# Designing a minibinder against a bacterial HEPN domain-containing protein

The binder covers a largely helical surface of a bacterial HEPN domain-containing protein, where nonpolar side chains lie among charged ones.

Target sequence: MNSEPNINSVLRKAKYKLKTAHIDFENGQYDDAVSRAYYAVYHAMTAALLFKGQVYSSHARTIGAFNRDLIKSGVFPKNFTRMIHDLFDDRQLGDYDVDMSFEREIAEKNIKNAEMILSAVEKYLFG

Starting binder, 64 residues: NDDEENDKFLAEGTPLFDEAYAAGDEKLTRRIFRALLDRADTSKRYDAVIDPFIALFEKFFANV

The predicted pose of the binder on its target:
Amino acid sequence: MNSEPNINSVLRKAKYKLKTAHIDFENGQYDDAVSRAYYAVYHAMTAALLFKGQVYSSHARTIGAFNRDLIKSGVFPKNFTRMIHDLFDDRQLGDYDVDMSFEREIAEKNIKNAEMILSAVEKYLFG
Amino acid sequence: NDDEENDKFLAEGTPLFDEAYAAGDEKLTRRIFRALLDRADTSKRYDAVIDPFIALFEKFFANV
């Protein structure tokens, strides 16, 4: 019934990914920062779904279930759909070599959005 | 008035999304979705894009 060690360890993994995203950002590794910010959110979504007793084997099903069961239902703000889309889409573009100023702004936004989602998920799990 | 223009944009764009989605045109579907998402975000009409977003992932990213 209770998956406390799994939820806590998944959330700790999410926090670790976010911490390393900040380190990558500070070192000018914006593609890596974007990738880690996405994985922080992915693990946060996994933790939230696990709290509801749901586990999925793919990123797409995890993202879909989070949007259907936790955003559409009103548990989390509906603008999270935009944030999750951008995090996923920007990670898909991570190998692209674009203007440094442009890449920095994307990485900064994605880290900020990942922080918001992770904080909201923490509140949902433990608040 | 901006609310009417936003509603019109989302109402006109949704069938274009559905057409591209049904055709299996991933690149065009994602392009249309991004336009809908941008307008929904600036107008705070997120209900218009949640189901399209779920559908997009179900069809084009099932193995990600």

All structures and binding effects here are computed, with nothing measured experimentally. Each step makes substitutions in the running best binder, initially the starting design, and is compared with it.

## Step 1: p.Asp38Glu and p.Ile54Phe

Problem: What happens when both side chains grow?

Solution: The pair is predicted to diminish binding sharply, leaving no reliable pose. Binder Asp38 forms a salt bridge with target Arg82, and Ile54 rests on target Asn67 and Arg68. Extra length or bulk may spoil either fit.

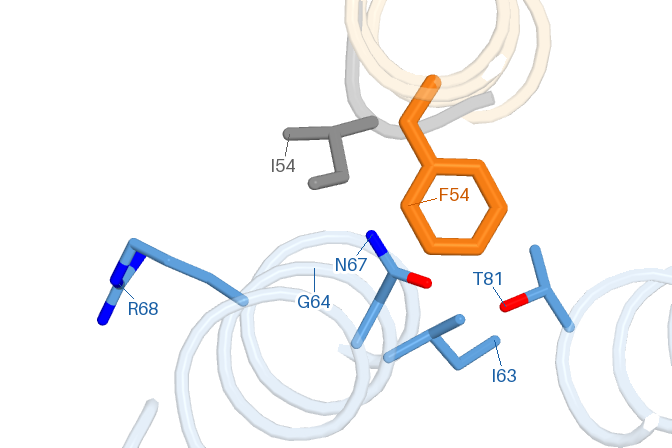
Binder p.Ile54Phe near target Asn67 and Arg68, with the old side chain gray, the new orange and target residues blue. Dashes in these pictures mark polar contacts in a single prediction; only those that persist from model to model count as bonds in the text.

## Step 2: p.Phe53Val and p.Ala62Leu

Problem: Can one side chain shrink while another grows?

Solution: Predicted binding diminishes greatly, with no dependable placement. Binder Phe53 lies against target Ile63, Asn67, Thr81 and His85, a span valine probably cannot fill. Ala62, in the binder's terminal loop, only grazes the target.

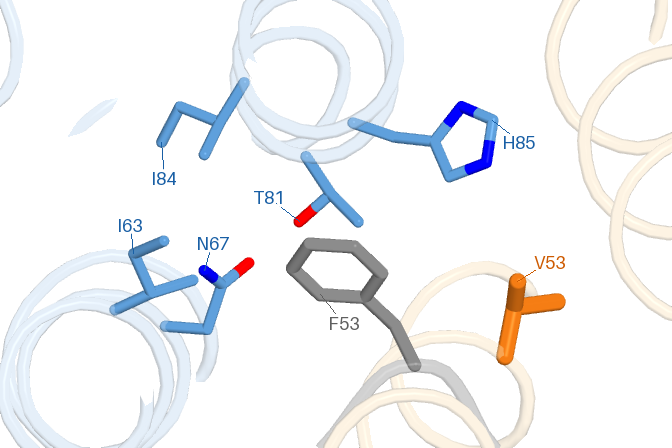
Binder p.Phe53Val near target Ile63, Thr81 and His85.

## Step 3: p.Arg34Ala and p.Phe57Val

Problem: How do two smaller side chains fare?

Solution: They are predicted to diminish binding severely, and the pose becomes uncertain. Alanine cannot reproduce binder Arg34's salt bridge to target Asp89, while valine offers less surface than Phe57 to target Ala60, Ile63 and Phe88.

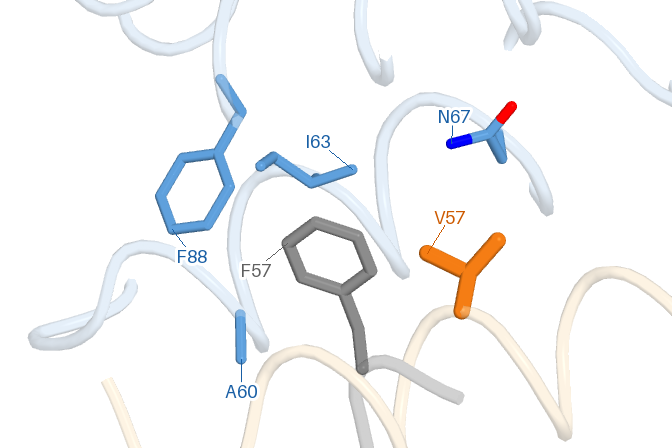
Binder p.Phe57Val near target Ala60, Ile63 and Phe88.

## Step 4: p.Leu37Asn and p.Phe61Tyr

Problem: What does added polarity do here?

Solution: Modelled binding diminishes steeply, and no convincing complex forms. Binder Leu37 sits against target Arg82 and His85, and Phe61 against target Phe88. Tyrosine keeps a ring, whereas asparagine gives up leucine's nonpolar surface, perhaps the costlier change.

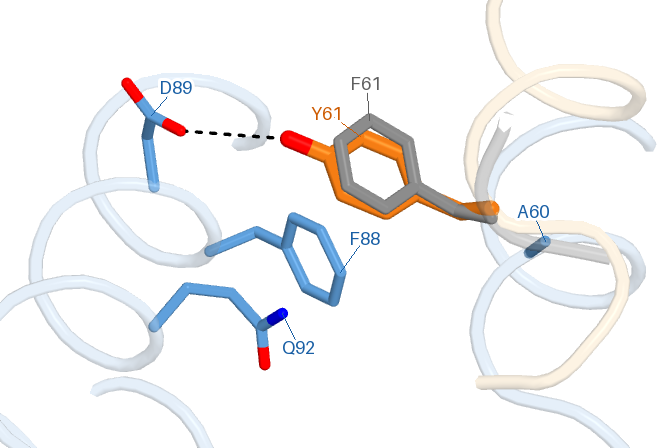
Binder p.Phe61Tyr near target Phe88 and Gln92.

## Step 5: p.Tyr21Leu and p.Ala62Gln

Problem: What follows from changing helix 1 and the terminal loop?

Solution: The pair is predicted to boost binding and becomes the running best. Binder position 21 has no steady target contact either way, and Gln62 brushes target Arg61 as well as Ser58 and Ala60. Such faint contacts leave the gain unexplained.

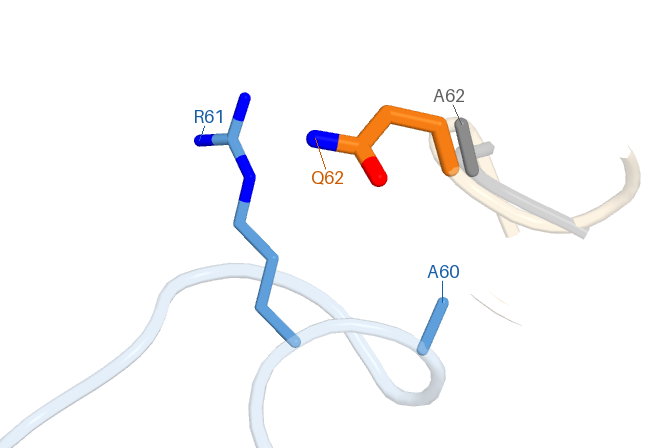
Binder p.Ala62Gln near target Ala60 and Arg61.

## Step 6: p.Ala48Val and p.Phe57Gln

Problem: How does helix 3 take a valine and an amide?

Solution: These substitutions are predicted to diminish binding. Binder Gln57 retains target Ala60 and Ile63 but loses Phe88, and salt bridges to target Asp89, Asp86 and Lys78 disappear elsewhere. Position 48 stays off the interface, though it could act indirectly.

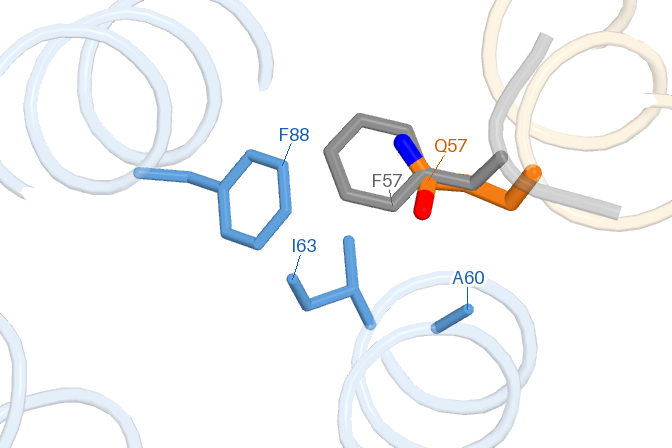
Binder p.Phe57Gln near target Ala60, Ile63 and Phe88.

## Step 7: p.Leu37Lys and p.Val64Lys

Problem: What do two lysines bring?

Solution: They are predicted to diminish binding heavily, leaving the pose unresolved. Binder Lys37 would put positive charge where leucine meets target Arg82. Val64's hydrogen bond to target His59 uses backbone atoms, so lysine need not break it.

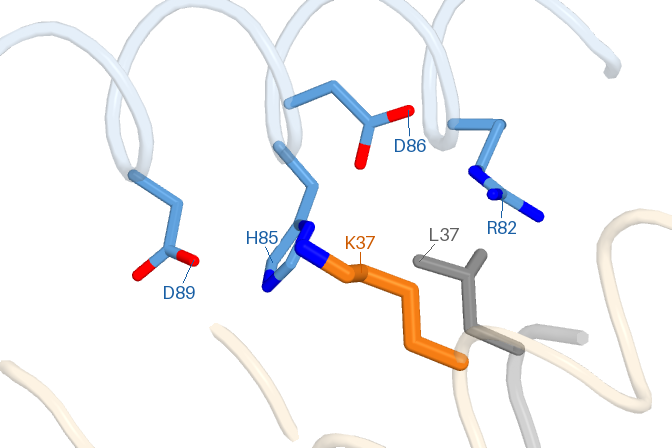
Binder p.Leu37Lys near target Arg82 and His85.

## Step 8: p.Leu37Glu and p.Phe53Asn

Problem: Can an acid and an amide replace hydrophobic residues?

Solution: Binding is predicted to diminish drastically, without a trustworthy pose. Binder Glu37 might pair with target Arg82, but the substitutions remove both leucine's packing there and Phe53's broad contact around target Ile84 and His85.

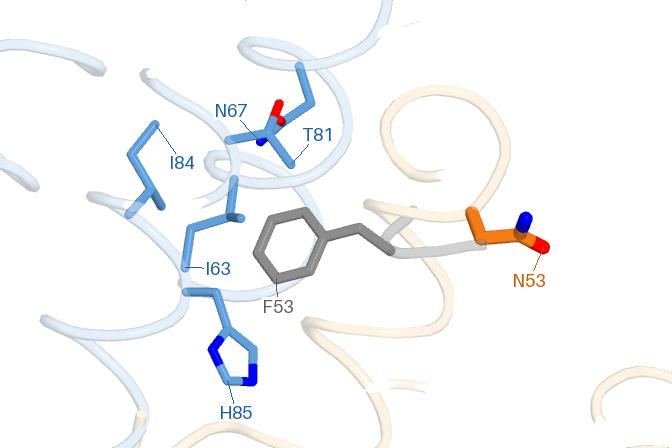
Binder p.Phe53Asn near target Ile63, Ile84 and His85.

## Step 9: p.Asp41Asn and p.Asp51Leu

Problem: What happens without these two negative charges?

Solution: Computed binding diminishes sharply, and the binder finds no reliable position. Its Asp41 pairs with target Arg82 and its Asp51 with target Lys72; neither neutral replacement can form a salt bridge.

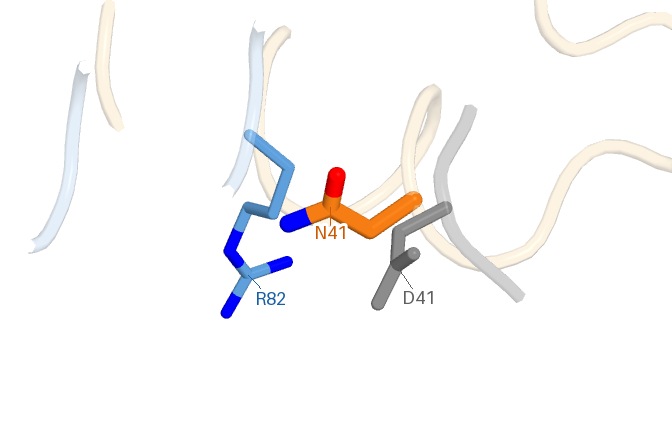
Binder p.Asp41Asn near target Arg82.

## Step 10: p.Ile54Ala and p.Phe61His

Problem: How do a methyl group and a polar ring perform?

Solution: Together they are predicted to diminish binding greatly. Binder Ala54 keeps target Gly64 and Arg68 but loses Asn67, while His61 still meets target Phe88. Salt bridges to target Asp86 and Asp89 vanish, and binder Ile50 trades target Thr81 for Ile71, suggesting a shifted fit.

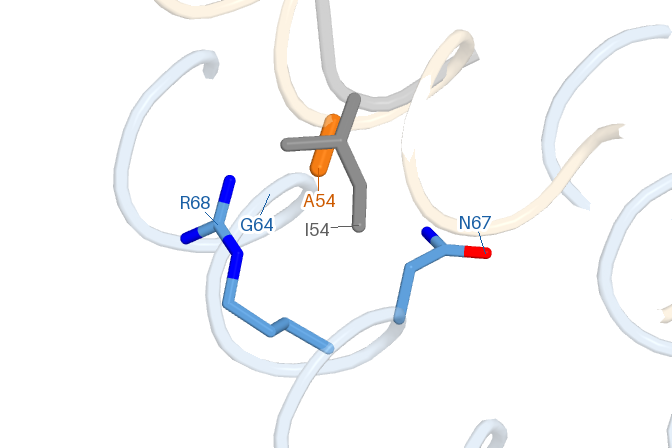
Binder p.Ile54Ala near target Gly64, Asn67 and Arg68.

## Step 11: p.Glu26Lys and p.Phe57Gln

Problem: How does glutamine fare alongside a charge reversal?

Solution: This combination is predicted to boost binding and is carried forward. Binder Gln57 now keeps all of phenylalanine's partners, target Ala60, Ile63 and Phe88, although binder Glu58 loses its salt bridge to target Arg68. Position 26 has no steady target contact. The contrast with step 6 suggests that the accompanying substitution matters, for reasons the contacts do not reveal.

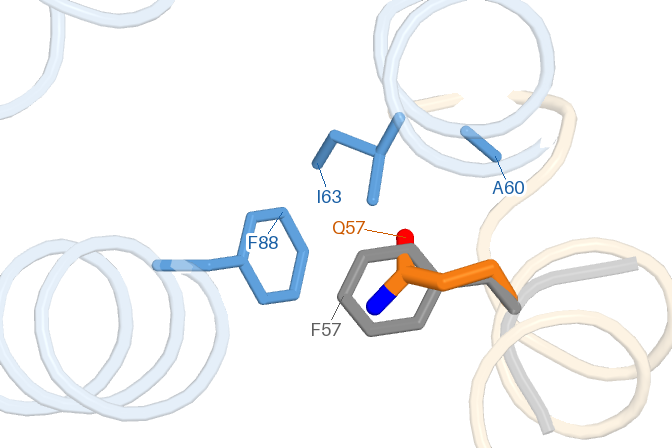
Binder p.Phe57Gln near target Ala60, Ile63 and Phe88.

## Step 12: p.Leu37Tyr and p.Gln57His

Problem: What is the effect of introducing two rings?

Solution: Predicted binding diminishes severely, with no credible pose. Binder Tyr37 may crowd leucine's place against target Arg82 and His85, or His57 may fit target Ala60, Ile63 and Phe88 less well than glutamine.

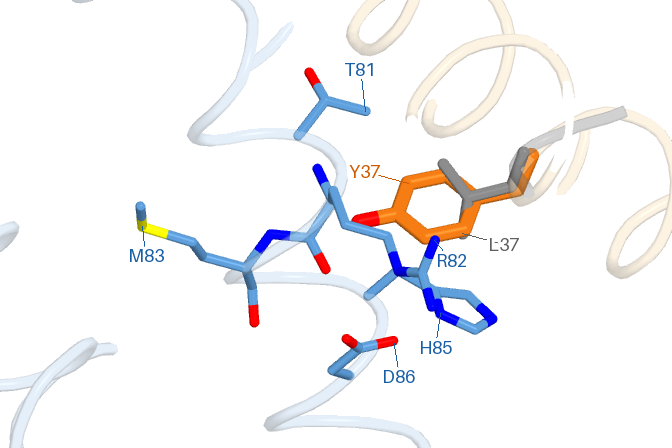
Binder p.Leu37Tyr near target Arg82 and His85.

## Step 13: p.Asp38Ala and p.Phe53Ala

Problem: Can alanine serve at both positions?

Solution: The pair is predicted to diminish binding steeply, and placement becomes unreliable. The binder gives up both Asp38's charge pairing with target Arg82 and the ring spanning target Ile63 to His85.

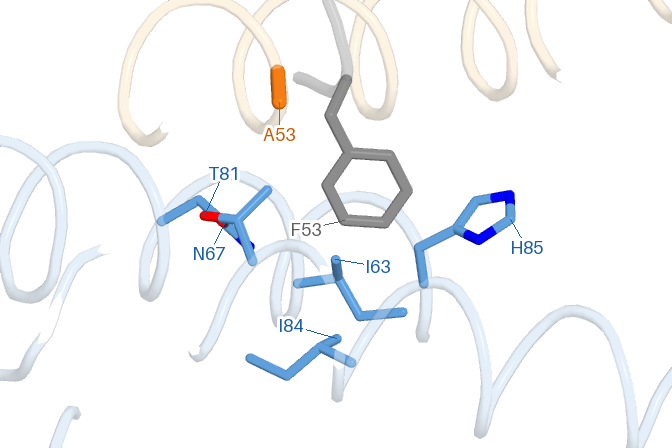
Binder p.Phe53Ala near target Ile63, Thr81 and His85.

## Step 14: p.Pro52Leu and p.Gln62Ala

Problem: What comes of replacing a helical proline and restoring alanine?

Solution: A boost in binding is predicted, making this the running best. Binder Gln62's hydrogen bond to target Arg61, present by this stage, gives way to Ala62 packing there and bonding through its backbone to target Ser58. Binder Glu58 gains a salt bridge to target Arg61, and Asp51 settles against target Lys72. Leu52 makes no steady target contact but may stabilize helix 3 by supplying the backbone NH that proline lacks.

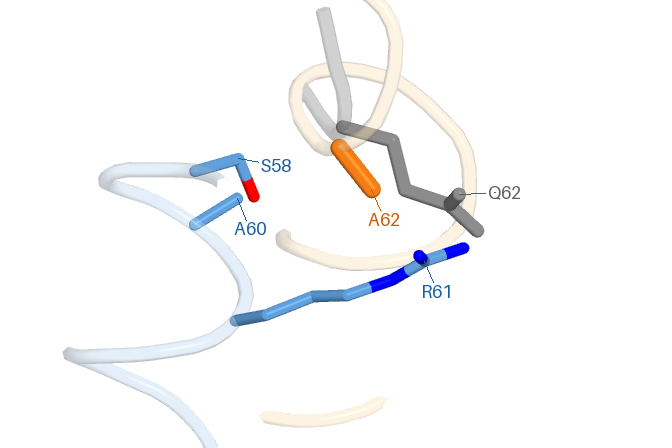
Binder p.Gln62Ala near target Ser58, Ala60 and Arg61.

## Step 15: p.Glu12Ile and p.Phe53Met

Problem: How do isoleucine and a flexible methionine fare?

Solution: They are predicted to diminish binding heavily. Binder Met53 holds target Thr81, Ile84 and His85 but loses Ile63 and Asn67, suggesting that the ring's breadth matters. Position 12 remains off the interface.

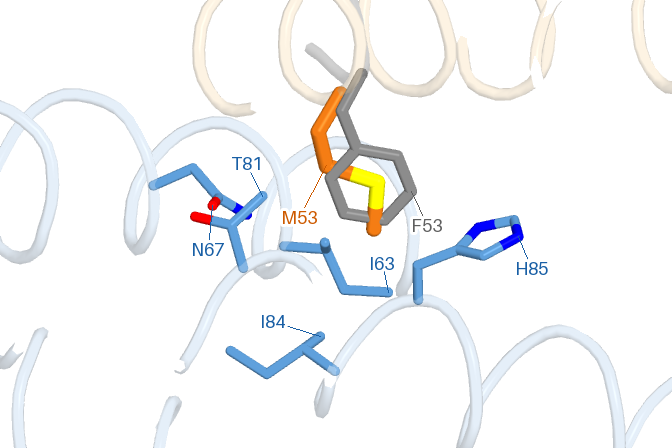
Binder p.Phe53Met near target Ile63, Asn67 and His85.

## Step 16: p.Tyr46Thr and p.Ile50Glu

Problem: What happens when early helix 3 becomes more polar?

Solution: Modelled binding diminishes drastically, leaving the pose in doubt. Binder Tyr46 covers target Lys78 and Asn79, and Ile50 nestles among target Asn67, Lys72, Lys78 and Thr81. An acid near those lysines apparently cannot offset the lost packing.

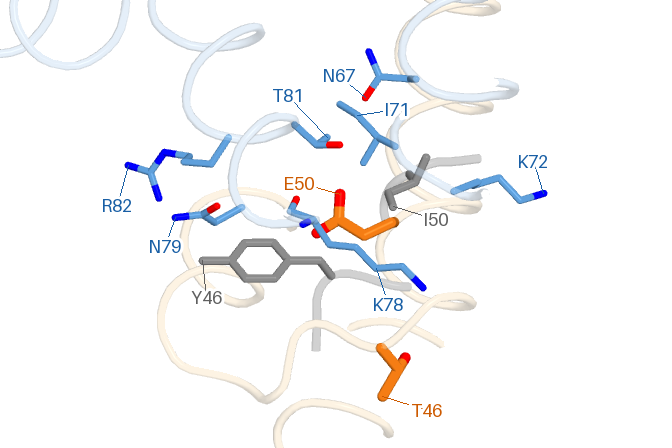
Binder p.Ile50Glu and p.Tyr46Thr near target Lys72, Lys78 and Asn79.

## Step 17: p.Asp47Asn and p.Ala62Gly

Problem: What does removing a charge and a methyl group do?

Solution: It is predicted to diminish binding. Binder Asn47 still touches target Lys78, but a hydrogen bond replaces the salt bridge. Gly62 stops packing against target Arg61, and its backbone bond moves there from Ser58. Either change could contribute.

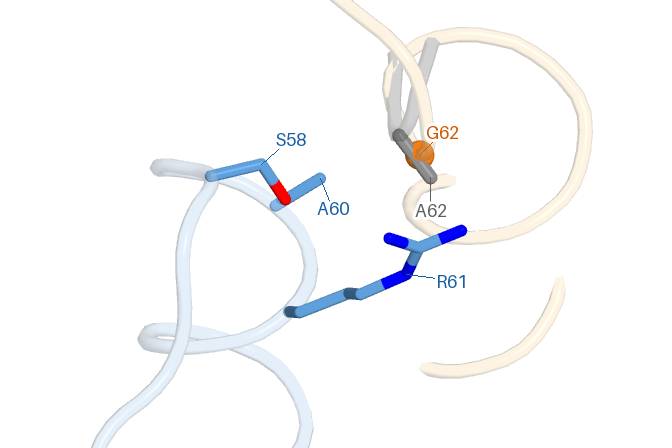
Binder p.Ala62Gly near target Ser58 and Arg61.

## Step 18: p.Phe61Tyr and p.Ala62Thr

Problem: How do two neighboring hydroxyl groups fare?

Solution: Binding is predicted to stay about level, so the running best stands. Binder Tyr61 still meets target Phe88, and Thr62 keeps target Arg61 but loses the bond to Ser58. This tolerance points toward Asn37 as the trouble in step 4, although the background differs.

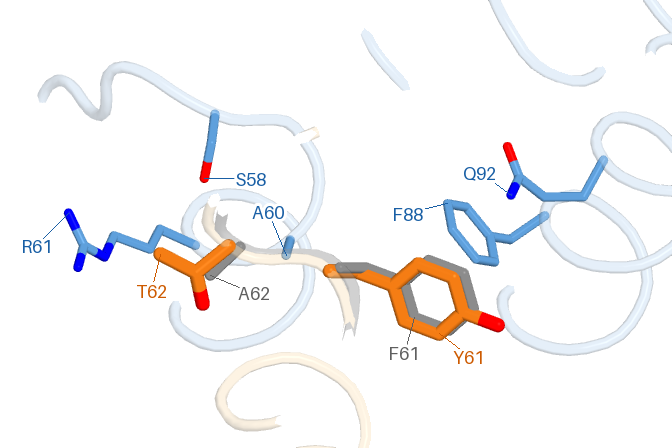
Binder p.Ala62Thr and p.Phe61Tyr near target Arg61 and Phe88.

## Step 19: p.Arg30Asn and p.Phe61Leu

Problem: Can an amide replace arginine while leucine replaces a ring?

Solution: The pair is predicted to diminish binding sharply. Binder Asn30 loses the salt bridge to target Asp89, and Leu61 leaves target Phe88 for Ala60. Binder Glu58 switches from target Arg61 to Arg68, and packing on target Ile84 and Gly64 disappears, suggesting wider rearrangement.

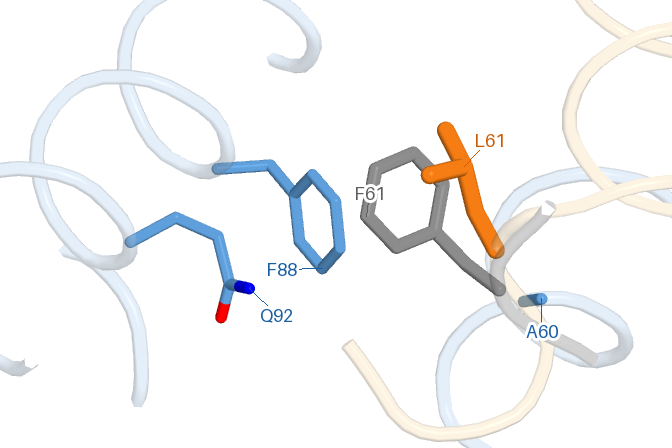
Binder p.Phe61Leu near target Ala60 and Phe88.

## The overall best

The design from step 14 is best, with a confidently modelled interface and far better predicted binding than the start. It carries p.Tyr21Leu, p.Glu26Lys, p.Pro52Leu and p.Phe57Gln, with position 62 back at alanine.

Final sequence: NDDEENDKFLAEGTPLFDEALAAGDKKLTRRIFRALLDRADTSKRYDAVIDLFIALQEKFFANV

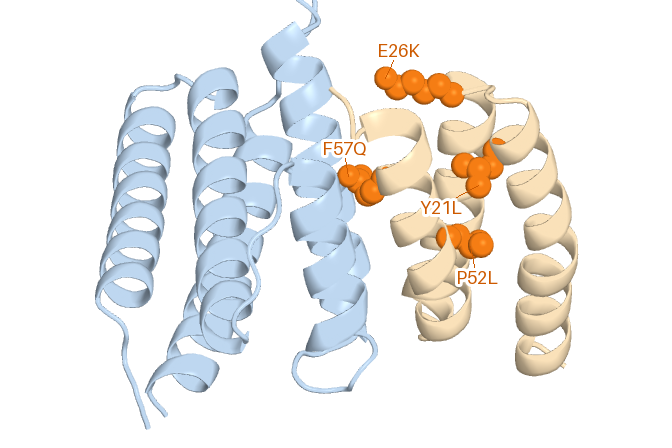
The final complex, with the target pale blue, the binder pale orange and side chains that differ from the start as orange spheres.

## What this target wants from a binder

With substitutions always paired, individual preferences are inferences. The predictions favor a packed center: binder Phe53 across target Ile63, Asn67, Thr81, Ile84 and His85, supported by Leu37, Tyr46, Ile50 and Ile54. Near target Phe88, they favor phenylalanine or tyrosine at binder position 61, and glutamine can serve at 57.

Around this center, they favor complementary charges: binder Arg30 and Arg34 facing target Asp89, Asp38 and Asp41 facing target Arg82, Asp47 facing target Lys78, and Asp51 facing target Lys72.

The models argue against shrinking Phe53, making position 37 polar or bulky, resizing Ile54 and neutralizing those salt bridges. Every predicted gain includes a substitution without steady target contact, so the binder's supporting structure deserves attention too.